Changes to a minibinder against a histidine phosphatase family protein

The target was a histidine phosphatase family protein.

Target sequence: MLRHCGAVARTSAQDGEADRPLTAAGRVQAGLLADILAAYGPAAVLSSPSLRCMETVDPYCRRAGVAVEVVPALSEEGHAEQPGAAAELIKVLVADGTPVIVCTHRPVLPGLLAAVGRDAQPGRDHGELLLPGEFVALHVADGRVAAADRHAPYPTGG

Starting binder sequence: REYILSDLLFEVKRRYGERLSPEELRRLIREIVREYHLAVQEELEGGVRRLSSEELREKAREVVREVFRRAERR

The two are predicted to dock like this:
């Protein structure tokens, strides 16, 4: 599960919210992230239709020669309309066990984490979600999550 | 506590960042990530049902030590 890299903020985003692009620093992060994701091996890519998510996964998709699959349920708007849809998708993906990159937004993440049965104590963790450019690697075995490892954004200055 | 491999990658950058070119550092980091993933996959294929954060951390440390050893032979 991947949260998009840093995007340009907009104060009047009604007509531009889905069109907010990555910042220059966010684009650098996306390029470096592609190296990390490729090191994990080949994976299909599912993304929110938002420009910031699409731009986050684009360097990986270009390098790996894969097309992104656009999933409206991973967008903030699609999640608001049908809050359970992304969670049902992640359950199917875990049951299948095929390697997949899922790029989405902060409000969508709590349902995804809950759906995969992460060890979360009541009153913890769901308010502190992935930062931009962070991801959680979920290691699946026998149709279940067997291990999880959170990744901070790859350092850009090196 | 949640950050396992990325904490070690930060330490790699701190330790080797002045010694290696940015390109060499990126190659080292990619090697660590790949070897970590393979080590975790082998454990799970061997029948381990779940790996805790502490078990992942130990695995990651083993991988980093091995990769450092190979890099130092250069």
């Amino acid at each position: 599960m991947l949260r998009h890299c840093g995007a340009v903020a907009r104060t009047s985003a009604q007509d531009g919210e889905a069109d907010r692009p990555l910042t220059a620093a966010g684009r650098v992060q996306a390029g470096l992230l592609a190296d990390i994701l490729a090191a994990y091996g080949p994976a299909a890519v599912l993304s929110s239709p938002s420009l910031r998510c699409m731009e986050t996964v684009d360097p990986y998709c270009r390098r790996a020669g894969v097309a992104v699959e656009v999933v409206p349920a991973l967008s903030e708007e699609g999640h608001a309309e049908q809050p359970g849809a992304a969670a049902e998708l992640i359950k199917v993906l875990v049951a299948d066990g095929t390697p997949v990159i899922v790029c989405t937004h902060r409000p969508v993440l709590p349902g995804l984490l809950a759906a995969v049965g992460r060890d979360a104590q009541p009153g913890r963790d769901h308010g502190e979600l992935l930062l931009p450019g962070e991801f959680v690697a979920l290691h699946v075995a026998d149709g279940r999550v067997a291990a999880a490892d959170r990744h901070a954004p790859y350092p850009t200055g090196g | 506590r949640e950050y396992i491999l990325s904490d070690l990658l930060f330490e790699v950058k701190r330790r080797y960042g002045e010694r290696l070119s940015p390109e060499e550092l990126r190659r080292l980091i990619r090697e660590i990530v790949r070897e970590y993933h393979l080590a975790v996959q082998e454990e799970l294929e061997g029948g381990v049902r779940r790996l805790s954060s502490e078990e992942l951390r130990e695995k990651a440390r083993e991988v980093v030590r091995e990769v450092f050893r190979r890099a130092e032979r250069r």

All structures and binding outcomes here were computed, with no experimental measurements behind them.

Trial 1 made the binder changes R50->V/L56->H and ranked far worse than the starting design, which remained the reference. Binder L56 had rested against target A147, while R50 only grazed target V145 and A146. The variant could not be placed reliably. A polar histidine may have suited the small hydrophobic contact poorly, but its effect was not isolated.

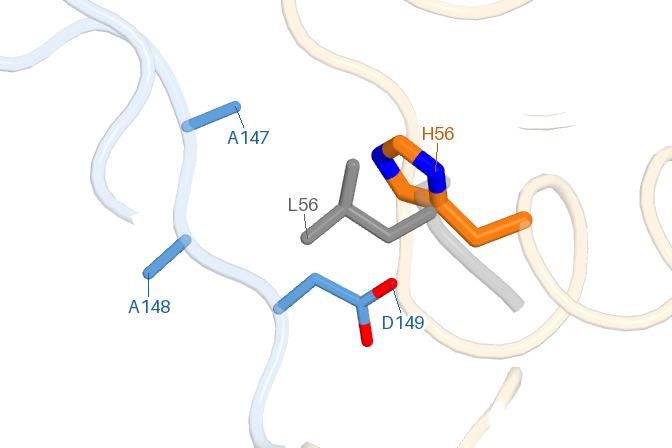
Binder change L56->H near target A147, A148 and D149, with the old side chain gray, the new one orange and target residues blue. The close-ups each come from a single predicted structure, whose polar contacts are dashed; the description keeps to bonds found in a majority of the models.

Trial 2, E2->G/L5->H/R34->V, was predicted to bind far worse. Binder E2 had held target R150 through a salt bridge, packing and a backbone hydrogen bond. L5 had lain against target H151, and R34 had hardly reached target A39. Glycine cannot form a salt bridge, a plausible cost, although no dependable model of the new complex emerged.

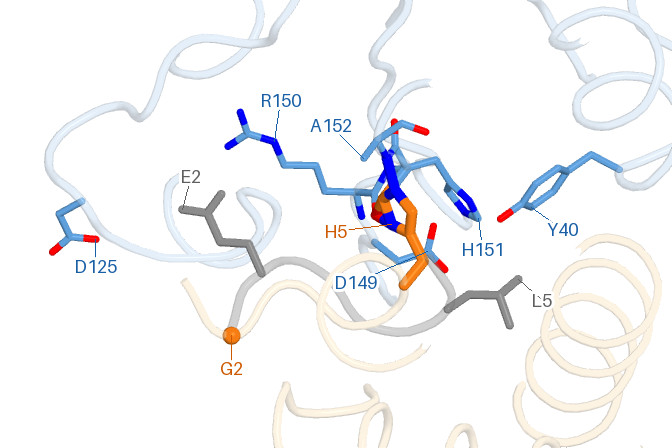
Binder changes L5->H/E2->G, with target residues including R150 and H151.

Trial 3, I4->L/L56->T, underperformed badly in silico. In the reference, binder I4 packed against target D149 and L56 against target A147. The variant's placement was uncertain, leaving open whether the altered branching at position 4 or the shorter, more polar threonine mattered more.

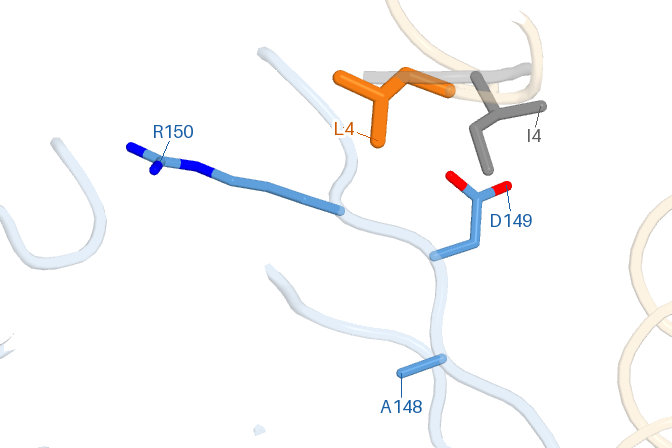
Binder change I4->L near target A148, D149 and R150, with the variant laid onto the earlier pose.

Trial 4, F10->R/V40->I, was predicted to bind better and became the reference. In the binder's first helix, F10 had made no lasting target contact, and R10 just brushed target A152. In the second helix, I40 packed against target H139 as valine had. The extra carbon may have improved that fit, or arginine may have suited a peripheral site better than phenylalanine. Neither change could be credited alone.

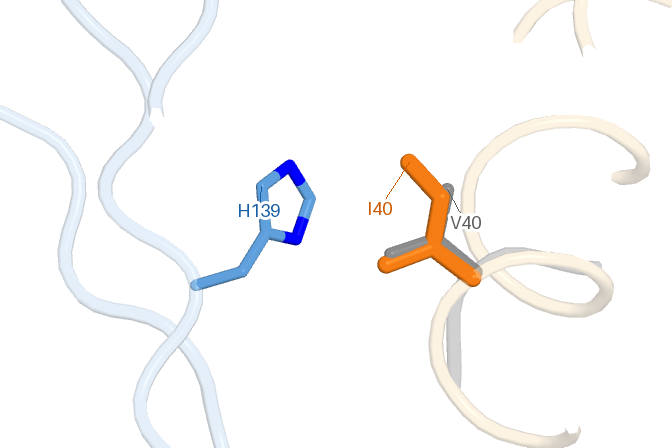
Binder change V40->I beside target H139.

Trial 5, L5->M/R49->L/L56->F, ranked far worse than the new reference. Binder L5 had contacted target H151 and hydrogen-bonded through its backbone to target D149. The R49 backbone had bonded to target R144, and L56 had touched target A147. No reliable pose resulted, so a need for leucine's shape at positions 5 and 56 was only a possibility.

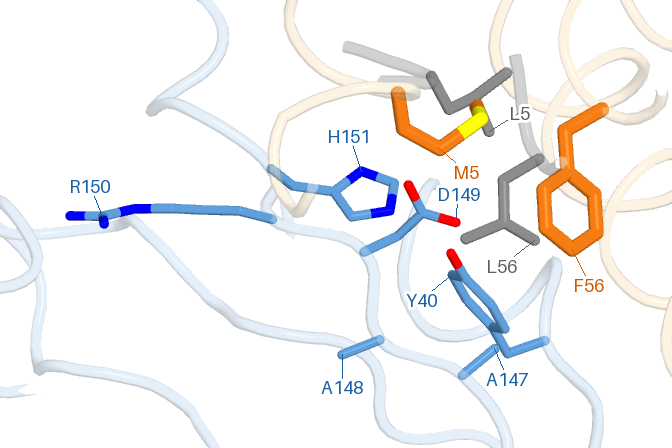
Binder changes L5->M/L56->F, with target residues including A147, D149 and H151.

Trial 6, I4->V/I29->A, was expected to give a weaker binder. V4 still packed against target D149 and A29 against target Y154. However, the backbones of binder residues 4 and 5 lost their hydrogen bonds to target D149, while binder Y36 gained packing there. That exchange may have been unfavorable, since a partly buried carboxylate needs hydrogen-bond donors.

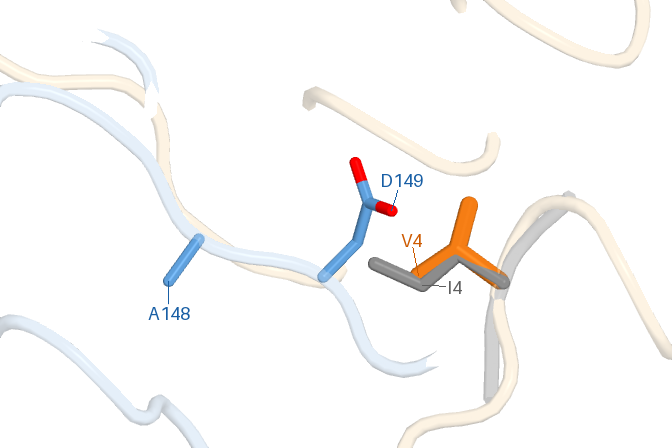
Binder change I4->V beside target A148 and D149.

Trial 7, I4->R/V33->F/L51->Y, was far inferior by the score. Binder V33 had nestled among target I36, A39 and Y40, I4 had engaged target D149, and L51 had paired backbones with target A146. Phenylalanine could have overcrowded the valine's site, though the variant had no trustworthy pose and the other changes may have contributed.

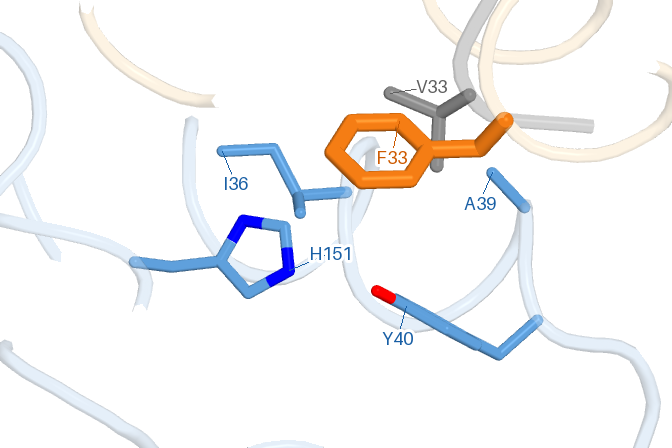
Binder change V33->F with target I36, A39, Y40 and H151.

Trial 8, E42->L/E45->R/L51->F, ranked about the same, and the reference was kept. Binder positions 42 and 45 had no persistent target contact before or after. F51 preserved the backbone bond to target A146 and added packing on target A147, but I4 stopped packing against target D149 and L44 against target A146. The gain and losses may have cancelled.

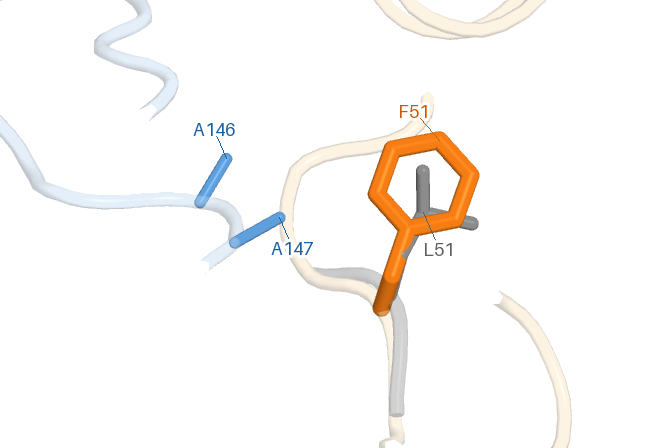
Binder change L51->F beside target A146 and A147.

Trial 9, Y36->F/R50->Y/L56->V, was predicted to bind much worse. Lacking tyrosine's hydroxyl, binder F36 packed against target D149 without hydrogen-bonding to it, and I4 lost its packing there. The shorter V56 only skimmed target A147, A148 and D149. Y50 replaced a like-charge approach to target R144 with packing on target A146, apparently too little to compensate.

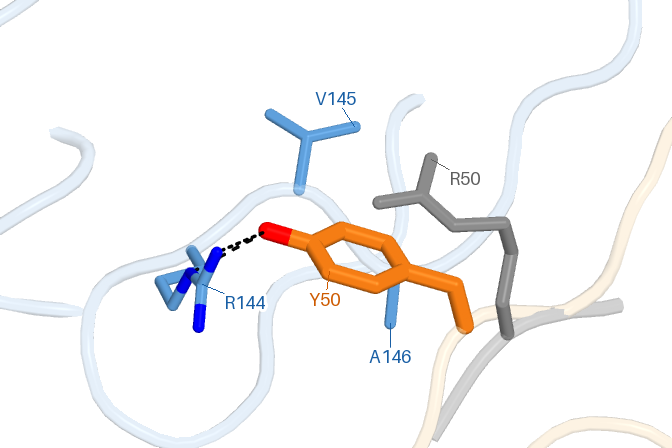
Binder change R50->Y near target R144, V145 and A146.

Trial 10, Y3->F/I4->R/I29->L, ranked worse. Binder Y3 had hydrogen-bonded to target E134 and R150 and packed broadly around them, whereas F3 made only a backbone bond to target R150. R4 left target D149 and lay against the similarly charged target R150, and the L5 backbone switched partners the same way. L29 lost steady contact with target Y154. The rearranged N-terminal contacts probably accounted for part of the decline.

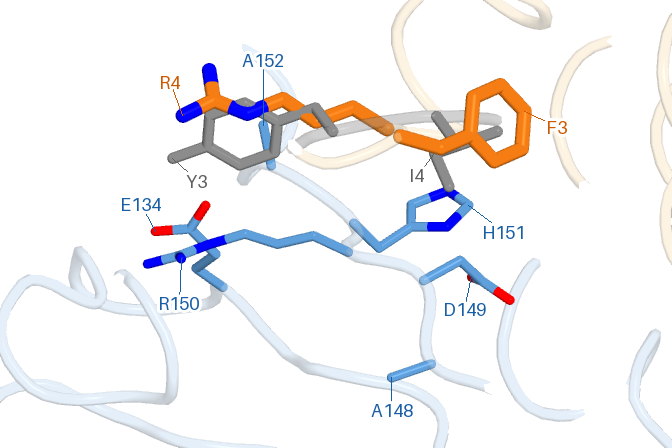
Binder changes Y3->F/I4->R, with target residues including E134, D149 and R150.

Trial 11, Y3->F/I4->T/Q41->R, underperformed by a wide margin in silico. The binder shifted, leaving F3 scarcely touching target R150 and T4 packed against that arginine. Backbone bonds from positions 4 and 5 to target D149 disappeared. Q41 had rested on target L2, while R41 hydrogen-bonded to the backbone of target V140, which seemingly could not offset the N-terminal losses.

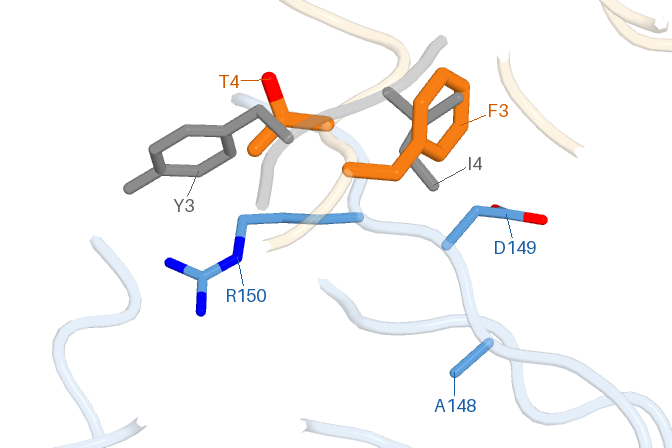
Binder changes Y3->F/I4->T near target A148, D149 and R150, with the old binder laid onto the new pose.

Trial 12, R1->D/S6->M/L44->R, was expected to give a far weaker binder. R1 had sat near the like charge of target R150, so aspartate there looked chemically reasonable. But S6 had fitted against target H151 and A152, hydrogen-bonding to the latter's backbone, and L44 had covered target L2, A141 and A146. With no credible new pose, the likely costs were the missing serine hydroxyl and a charge placed on a hydrophobic patch.

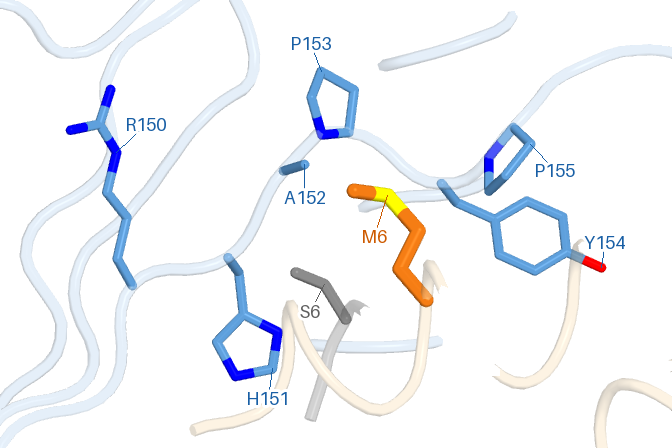
Binder change S6->M along target R150 to P155, with the variant laid onto the earlier pose.

Trial 13, L44->A/E45->I/R49->L, ranked far worse. Binder A44 hardly reached target A141 and A146, L49 lost the backbone bond to target R144, and position 45 still had no steady contact. The pose moved, separating Y3 from target H151 and I4 from target D149. This suggested that loosening one end of the interface could disturb the other.

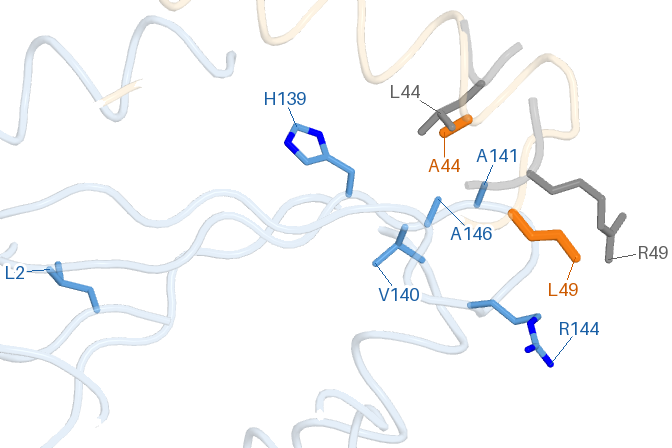
Binder changes L44->A/R49->L, with target residues including L2, A141, R144 and A146.

Trial 14, I4->T/L5->F, was greatly inferior by the score. Both binder positions traded contacts with target D149 for contacts with target R150, although F5 stayed against target H151. Y3, itself unchanged, lost its hydrogen bonds to target E134 and R150. The tyrosine's placement therefore seemed to depend on its neighbors.

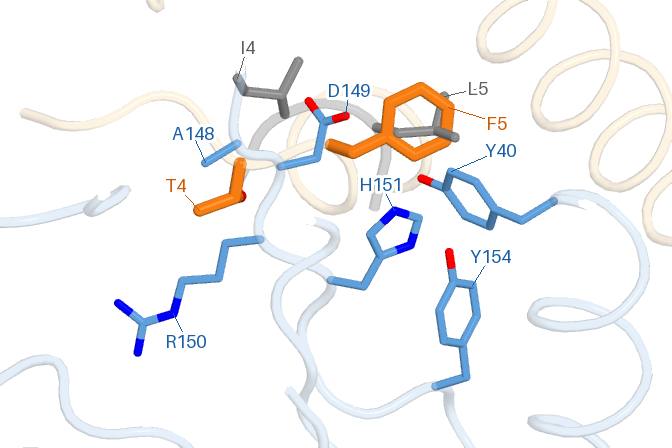
Binder changes L5->F/I4->T, with target residues including D149, R150 and H151.

Trial 15, Q41->V/E45->V, was predicted to bind far worse. Binder Q41 had leaned on target L2, E45 had no stable partner, and the variant could not be positioned with confidence. These contacts did not explain so large a drop. Valine's low helix propensity might have unsettled the second helix.

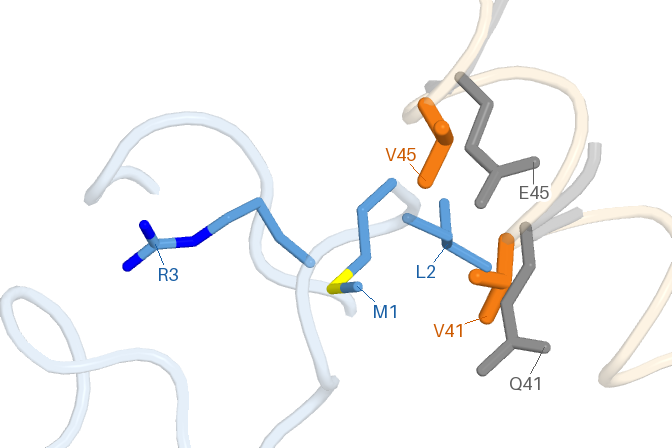
Binder changes Q41->V/E45->V near target M1, L2 and R3, with the variant laid onto the earlier pose.

Trial 16, I4->V/I29->V/H37->K, outperformed the reference in silico and replaced it. Binder V4 kept both its packing and its backbone bond to target D149, and V29 stayed on target Y154. K37 retained histidine's packing against target Y40 and the bond to that residue's backbone, but not the contact with target C5. K13 gained packing on target Y154, while R30 lost packing on target D35. Since trial 6 also contained I4->V, the difference between those variants lay at position 29, position 37 or both.

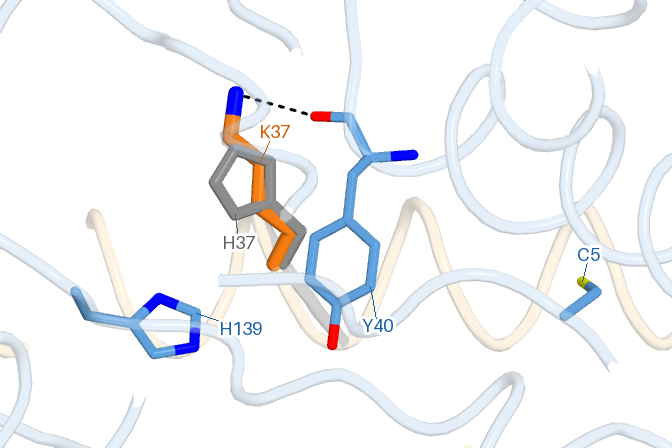
Binder change H37->K with target C5, Y40 and H139.

Trial 17, K13->R/R49->E, ranked worse than this reference. Binder R13 added a hydrogen bond to target Y154 but gave up lysine's packing on target P155. Nearby, S6 lost packing on target A152 and L9 on target Y154. E49 replaced a like-charge approach to target R144 with a backbone hydrogen bond, although R50 now neared the positive target R118. The thinner packing along the first helix may have outweighed the new bonds.

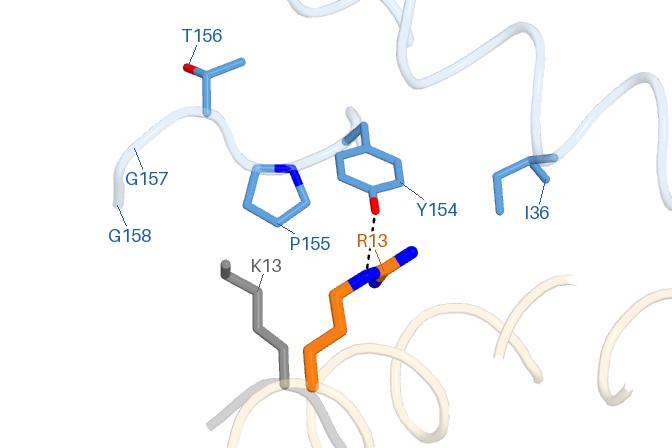
Binder change K13->R, with target residues including I36, Y154 and P155.

Trial 18, R34->Y/R49->K, was predicted to bind about equally well and was not carried forward. Binder Y34, like the arginine before it, only grazed target A39. K49 lightly touched target D142, R144 and A146, where R49 had sat near the like charge of target R144. Binder Y36 gained packing on target Y40. Both changed side chains stayed marginal to the interface, consistent with the level result.

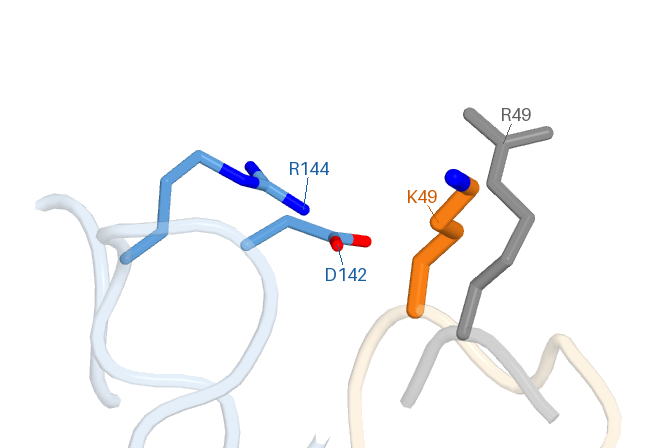
Binder change R49->K near target D142 and R144.

The best design overall came from trial 16. It carried I4->V/F10->R/I29->V/H37->K/V40->I, ranked far better than the start and had a confidently predicted interface.

Final binder sequence: REYVLSDLLREVKRRYGERLSPEELRRLVREIVREYKLAIQEELEGGVRRLSSEELREKAREVVREVFRRAERR

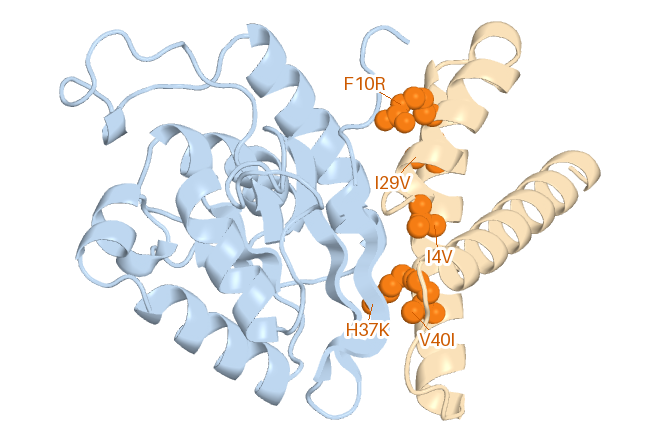
The whole final complex, with the target pale blue, the binder pale orange and side chains that differ from the start as orange spheres.

The predictions favored a binder whose N-terminus fitted closely along target D149 to A152. That meant an acidic E2 for target R150, a tyrosine at 3 for target E134 and R150, and a small hydroxyl-bearing S6 for the backbone of target A152. Valine or isoleucine at 4 and leucine at 5 supplied packing and backbone bonds to target D149, which also hydrogen-bonded to binder Y36.

Elsewhere they favored hydrophobic side chains of the right size: V29 on target Y154, V33 among target I36, A39 and Y40, I40 on target H139, L44 on target A141 and A146, and L56 on target A147. Binder L9, R10 and K13 covered target Y154 and P155, and K37 reached the backbone of target Y40. Position 51 paired backbones with target A146 as either leucine or phenylalanine.

Because changes always came in groups, these individual preferences remained inferences. The predictions argued against removing the hydroxyls at binder positions 3, 6 and 36, putting polar residues at 4, enlarging V33, or replacing Q41 or the leucines at 5, 44 and 56. They also disfavored new contacts gained at the expense of the hydrogen bonds to target D149.